# Editing a minibinder against the Mut7-C RNAse domain-containing protein

The target was the Mut7-C RNAse domain-containing protein from a Nitrospirota bacterium.

Target sequence: MNRFIADTMLGRLSTWLRIIGYDTLYFKDIDDASLLRLAREEGRVILTRDTLLLKRREIEDYVFIKDNEPINQLKQVIAALSLKTGDNLFSRCTRCNEILISIEKKYIEDLVPEYVFQTNNTFTQCRICRRVYWKGTHFKRMEDRLKRLLDNPPYSPFSKGGMG

Starting binder: GEEEIVEAMDELAKYLPPEAVAAYLLKNFPITIDFVEDQFAELTNELVYAKIKKEEAIERGDFEEAEKWEKEIERVKKKFEILENIAFANAF

Predicted complex (target, then binder):
């Protein structure tokens, strides 16, 4: 399964890759030498918009990201590497990049609003930052946007029209 | 926009009970379920963080810092109550 490291310009793309379940490193302040070293040591595909980074002799596996919009950047990476997008949706903490663990409702009663507690039965939590996740309207919006993007690619020979 | 709603909530919460703040927001802004759910998620993260920091301070014996985090917990819970009044009032 592909693992990624994104350059400092691609924080939103890294969040989307985590949302669809891919191990993606991102650091707000990482220098090029450190990024290249970490990518090589861990066997990660580099995601970058920086053409100077591409001129480095140490560079190996990468995807050059052309589009400015994070959701279109995600589509480019999915197409370039034929990524699966359905099986691991919402399986990772978007902040810590850790796999989320199911947590019983009784253990999070004091952590969420009563409305959320009463209207949801399934919760996950990050082991590192302890963030609690549930499938509210925010997750539904992300899921719908992803479905629309995959059904209507901007650069496909079979593009059907504009994006919503 | 949404920043205006958050700003109004924060300011009014200083002076009014949660039910009154909720009523004001519903009357003066186009509150959506998406806004309420986004706020619930953000505030839940703040609550979890504040509770962890309070526990850590207690374990160190830093009870002055623990009290500061307890006040942050109370602030977040007041906002929960405001938004819950909006959600339970069937504004959606």

Every structure and binding outcome here came from prediction, and nothing was measured.

## Candidate 1: F80N/F88M

The predicted consequence of F80N/F88M was weakened binding. On the binder's helix 4, F80 had rested against target V112 and P113, and F88 against target Y115 and Q118. (Throughout, residues numbered above 100 are the target's and the rest are the binder's.) The candidate could not be placed reliably, so lost aromatic packing was only a plausible cause. The starting binder remained the parent sequence.

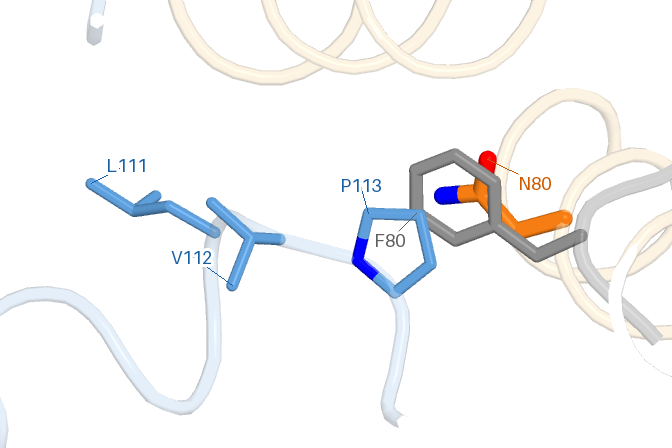
F80N beside target L111, V112 and P113, with the old side chain gray, the new one orange and target residues blue. Only one of the repeated predictions is pictured each time, with dashes for its possible hydrogen bonds; the text follows the consensus of the predictions, so the two can differ.

## Candidate 2: L47N

For L47N, the computed call was far better. On helix 3, L47 had simply leaned on target L111, whereas N47 hydrogen-bonded to the backbone of D110 and L111. A short amide can satisfy exposed backbone groups as leucine cannot, which probably explained the gain. This became the parent sequence.

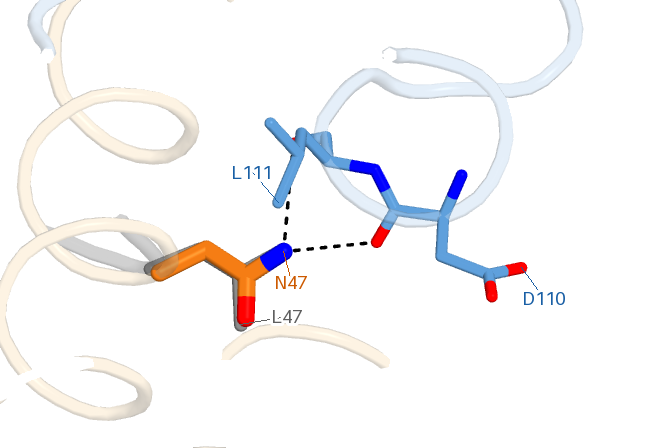
L47N with target D110 and L111.

## Candidate 3: K51N/F80E

Given K51N/F80E, predicted binding dropped sharply. K51 had lain against target L111, but N51 found no lasting partner, and E80 kept P113 while losing V112. The N47 backbone bonds and the contact of V48 with L111 also vanished. Shortening one side chain and putting a charge beside nonpolar residues may have loosened this whole patch.

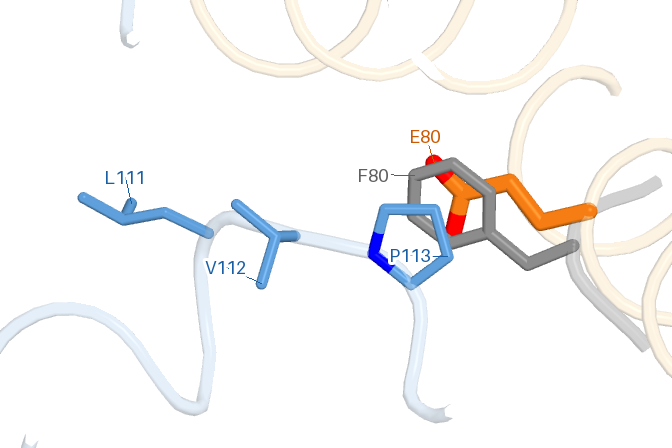
F80E near target L111, V112 and P113.

## Candidate 4: A41V/N45V

A41V/N45V resulted in greatly weakened binding in the prediction. On helix 3, A41 had touched target W134 and N45 had touched R131. No trustworthy pose emerged to separate the edits, though valine branches close to the backbone and may have fitted this helical face poorly.

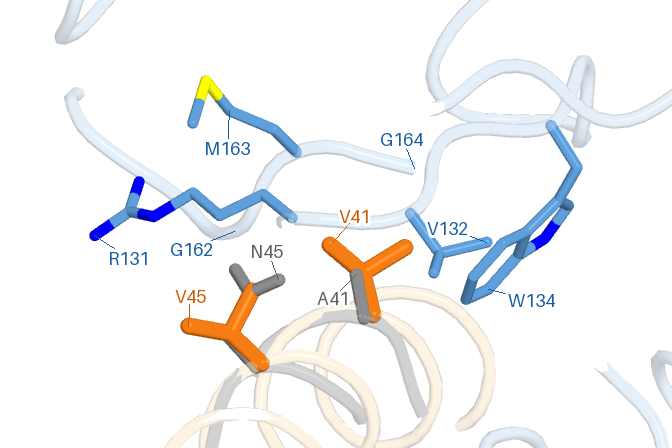
A41V/N45V laid onto the parent sequence's pose, near target R131, V132 and W134.

## Candidate 5: F40Y/N45Q

The modelled verdict on F40Y/N45Q was far worse. Y40 kept the phenylalanine's contacts with target P113, Y115 and V116, while Q45 stayed on R131 and added a hydrogen bond to the V132 backbone. Elsewhere, however, A87 and F88 lost Y115, and E37 lost G136. The added hydroxyl may have disturbed packing around Y115, but neither edit was tested alone.

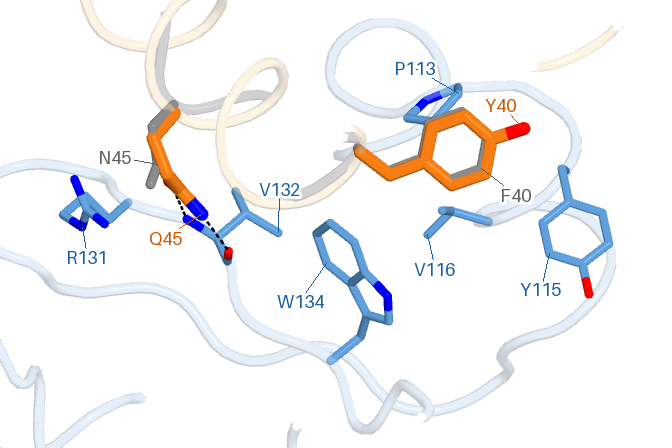
F40Y/N45Q with target P113, Y115, V116, R131 and V132.

## Candidate 6: I33F/T44Y/K77N

With I33F/T44Y/K77N, expected binding fell steeply. T44 had sat against target V112 and W134, I33 had only grazed Y115 and T137, and K77 had made no consistent contact. Tyrosine may have been too large for the threonine's space, although the complex was too uncertain to show it.

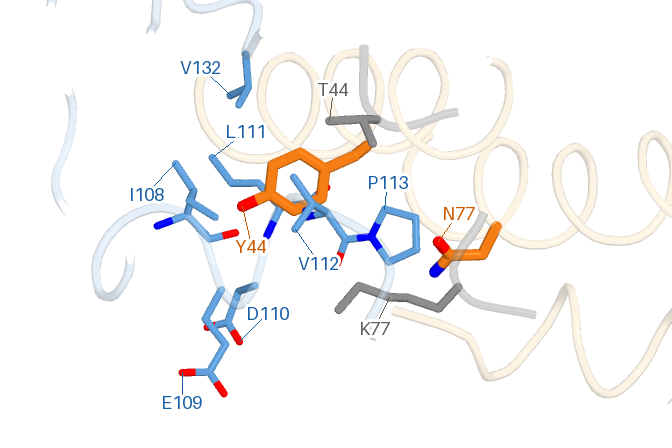
T44Y/K77N laid onto the parent sequence's pose, near target D110, L111, V112 and P113.

## Candidate 7: F40W/F80R/F88M

The computed consequence of F40W/F80R/F88M was much weaker binding. Together, these phenylalanines had covered target V112, P113, Y115, V116 and Q118. No dependable pose remained. A bigger ring or a new charge could each have upset this largely nonpolar surface.

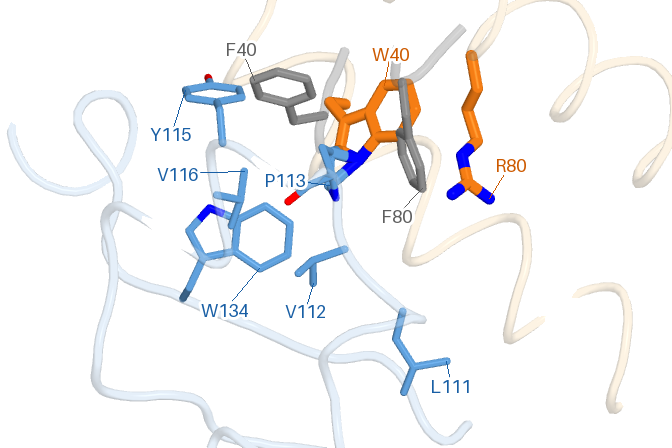
F40W/F80R near target V112, P113, Y115 and V116.

## Candidate 8: A41R/F80I/E84K

A41R/F80I/E84K was predicted to be far worse. The edits replaced residues that had met target W134, V112, P113 and E114, including E84 with its hydrogen bond to the E114 backbone. Lysine cannot accept such a bond, which was one possible cause, but the new contacts could not be established.

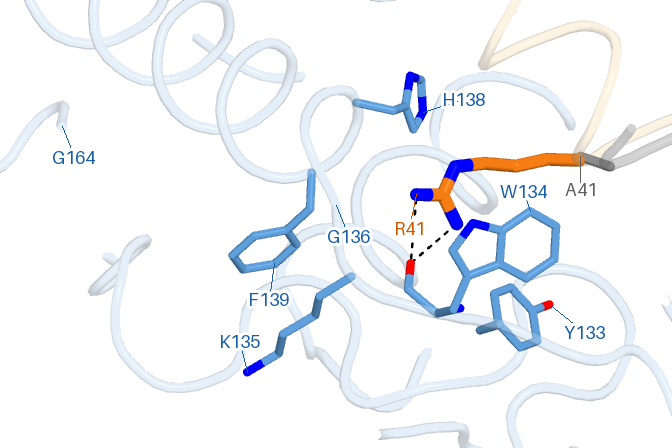
A41R near target W134, G136 and H138.

## Candidate 9: F80L/F88H

Modelled binding, given F80L/F88H, dropped a long way. L80 lost target V112 and only brushed P113, while H88 no longer held Y115 or Q118. T44 gained P113 and N45 bonded to the V132 backbone, but N47 lost its backbone bonds. Thinner packing from helix 4 seemed to have let the binder shift.

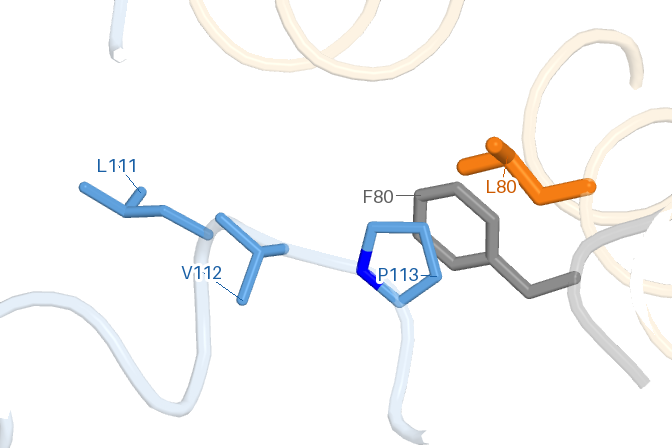
F80L beside target L111, V112 and P113.

## Candidate 10: N47I/F80L/F88V

N47I/F80L/F88V led to greatly weakened predicted binding. Isoleucine could not reproduce the side-chain hydrogen bonds from N47 to target D110 and L111, and the helix 4 rings that had covered P113 and Y115 were gone too. Without a credible pose, the damage could not be apportioned.

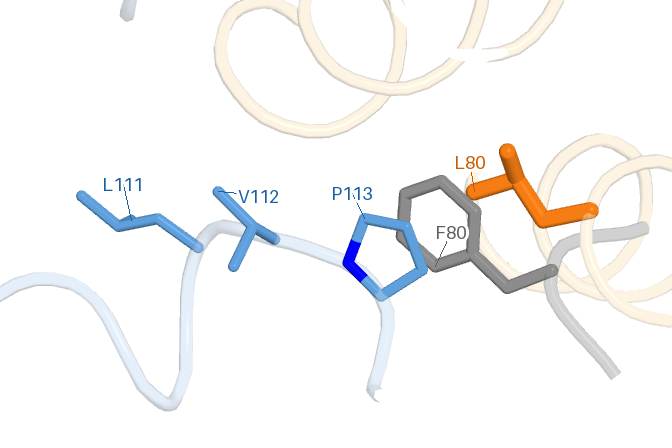
F80L with target L111, V112 and P113.

## Candidate 11: E37Y

For E37Y, the computed call was far worse. In the parent sequence, E37 on helix 3 had contacted target G136 and T137, hydrogen-bonding to both the backbone and side chain of T137. The candidate had no reliable placement. A bulky ring probably suited that close polar contact poorly.

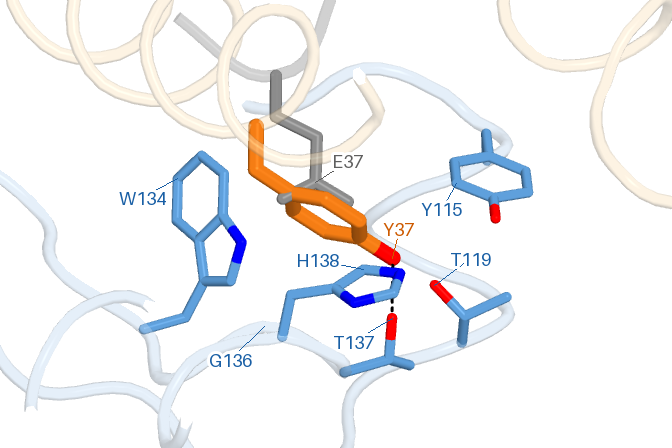
E37Y near target G136, T137 and H138.

## Candidate 12: A41W/V48W/A87Y

Given A41W/V48W/A87Y, predicted binding fell heavily. Small side chains had met the target at each site: A41 at W134, V48 at L111 and R130, and A87 at Y115. Enlarging them together may have held the helices off the surface, but the pose was too doubtful to locate any clash.

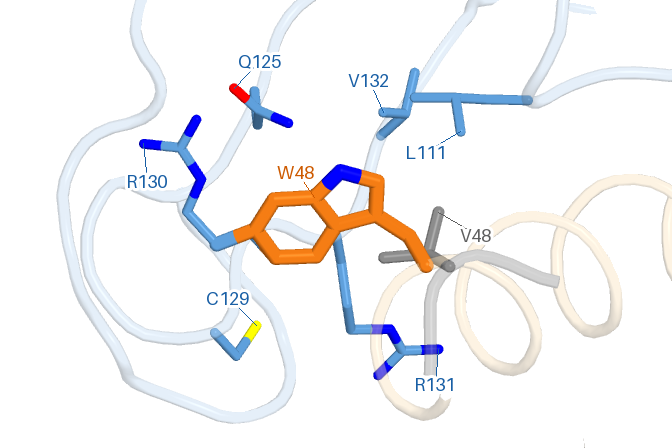
V48W near target L111, R130 and R131.

## Candidate 13: N47Y

The modelled consequence of N47Y was weakened binding. Y47 still bonded to the backbone of target D110, but merely rested against L111, and F80 lost V112. The longer side chain apparently could not match the way asparagine bridged neighbouring backbone groups. The parent sequence still carried only L47N.

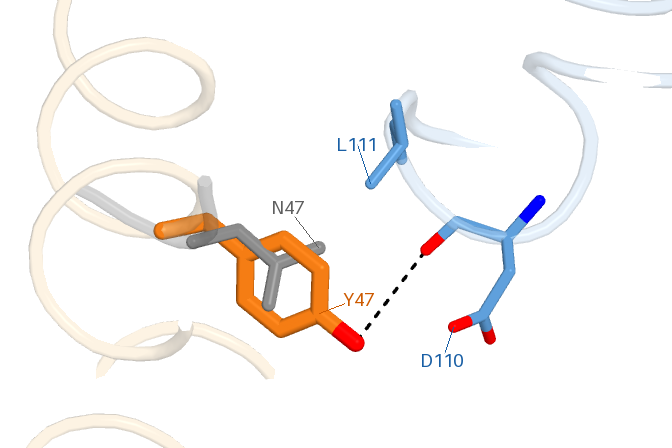
N47Y with target D110 and L111.

## Candidate 14: A41Y/F80M

A41Y/F80M came out better in the prediction. Where alanine had reached only target W134, Y41 lay against W134, H138 and F139 and hydrogen-bonded to the backbone of W134 and G136. D38 gained a bond to H138. In exchange, M80 touched P113 but not V112, and E37 lost G136 and its bonds to T137. The reach of Y41 was the likelier source of the gain, though it was not isolated. Both edits joined L47N in the parent sequence.

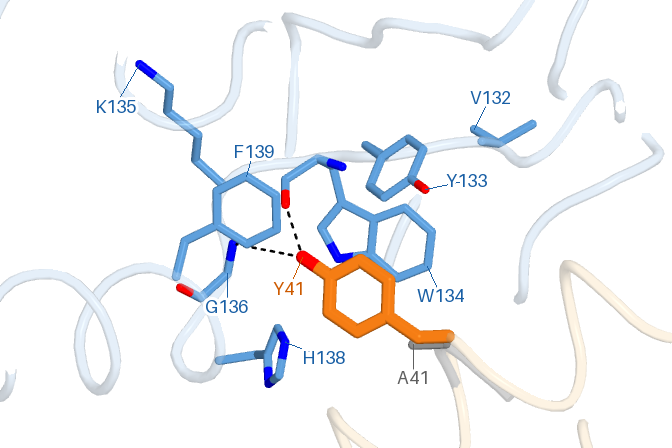
A41Y with target W134, G136, H138 and F139.

## Candidate 15: Y41V/N45F

With Y41V/N45F, computed binding dropped sharply. Valine lacked the length and hydroxyl that Y41 had used around target W134 and H138, while phenylalanine replaced a small amide beside R131. Either could have hurt, and no convincing complex was available to decide.

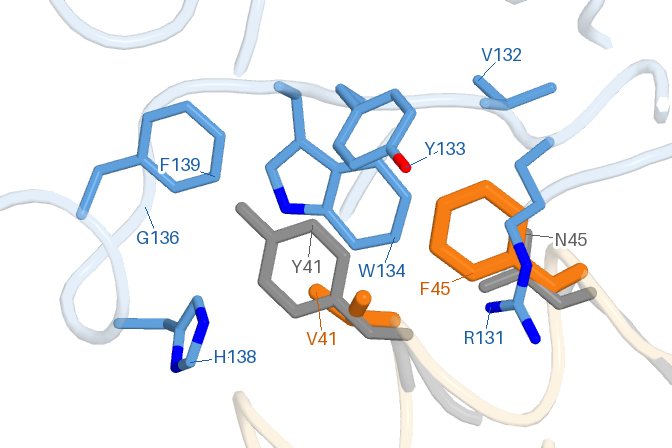
Y41V/N45F laid onto the parent sequence's pose, near target R131, W134 and H138.

## Candidate 16: Y41K/K51I/E84N

The expected result of Y41K/K51I/E84N was much weaker binding. The edits removed the ring on target W134, the lysine along L111 and the carboxylate at the E114 backbone. The binder's position was unresolved, so disruption at several sites was only an inference.

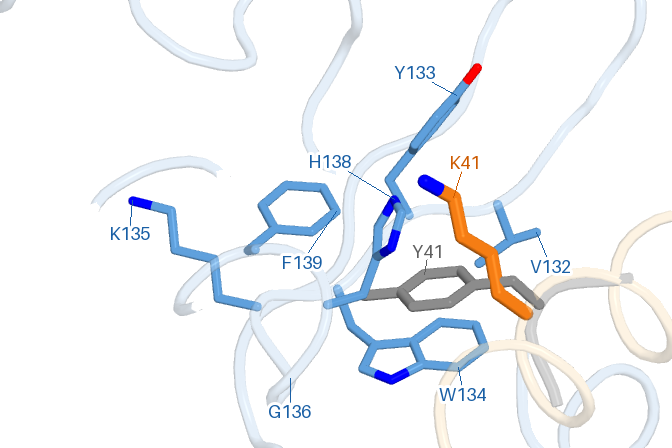
Y41K laid onto the parent sequence's pose, near target W134, H138 and F139.

## Candidate 17: F40L/F92L

For F40L/F92L, the predicted call was worse. L40 kept target P113, Y115 and V116 but lost W134, and L92, in the binder's terminal loop, gave up a glancing contact with Y115. E37 regained its T137 bonds and Y41 picked up Y133, yet Y41 lost its backbone bonds and I33 left T137. The smaller residue at 40 may have reseated helix 3.

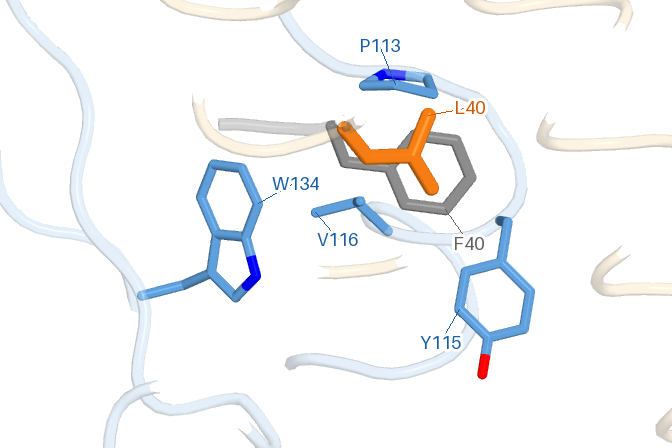
F40L with target P113, Y115, V116 and W134.

## Candidate 18: Y41M/N45Q/E84D

Given Y41M/N45Q/E84D, predicted binding rose. M41 kept target W134 and H138, giving up F139 and the tyrosine's hydrogen bonds. Q45 stayed on R131 and reached the V132 backbone, while D84 retained the glutamate's contacts and added a bond to the Y115 backbone. M80 gained V112 as T44 lost it, and D38 lost its H138 bond. The new backbone bonds plausibly outweighed the losses, though no single edit could be credited. All were carried forward.

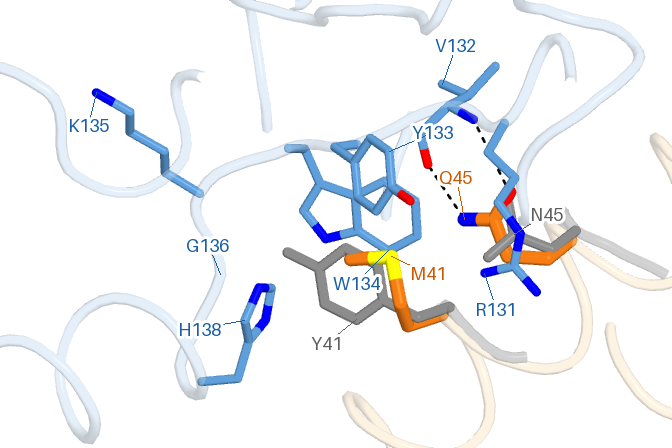
Y41M/N45Q with target R131, V132, W134 and H138.

## The final design and what the predictions favored

Candidate 18 was the best overall. It carried A41M/N45Q/L47N/F80M/E84D relative to the start, had a confidently modelled interface and was predicted to bind far better.

Final binder: GEEEIVEAMDELAKYLPPEAVAAYLLKNFPITIDFVEDQFMELTQENVYAKIKKEEAIERGDFEEAEKWEKEIERVKKKMEILDNIAFANAF

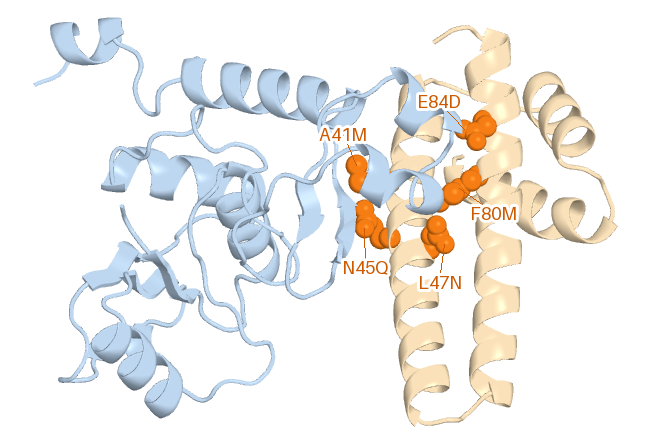
The whole final complex, with the target pale blue, the binder pale orange and side chains that differ from the start as orange spheres.

The predictions favored polar side chains sized to reach the target's exposed backbone. The clearest case was binder N47 at D110 and L111, which beat both leucine and tyrosine in single edits. Q45 at V132 and D84 at E114 and Y115 fitted the same theme, although they improved the design only as part of a group.

Nonpolar packing lay between those bonds. The favored binder had phenylalanine at 40 against P113, Y115 and V116, and at 88 against Y115 and Q118. Methionine or tyrosine at 41 reached W134 and H138, and phenylalanine or methionine at 80 covered P113, while T44, V48 and A87 stayed compact. In the final model, D34 and D38 formed salt bridges with target R141, as did K51 and K77 with target D110.

The predictions disfavored tyrosine at 37. They also went against candidates that replaced F40 or F88, put a charge at 41 or 80, placed valine at 41, removed the acid at 84 or the lysine at 51, or added large rings at 44, 45, 48 or 87. Those edits all came in combinations, so each is a caution rather than a rule for its position.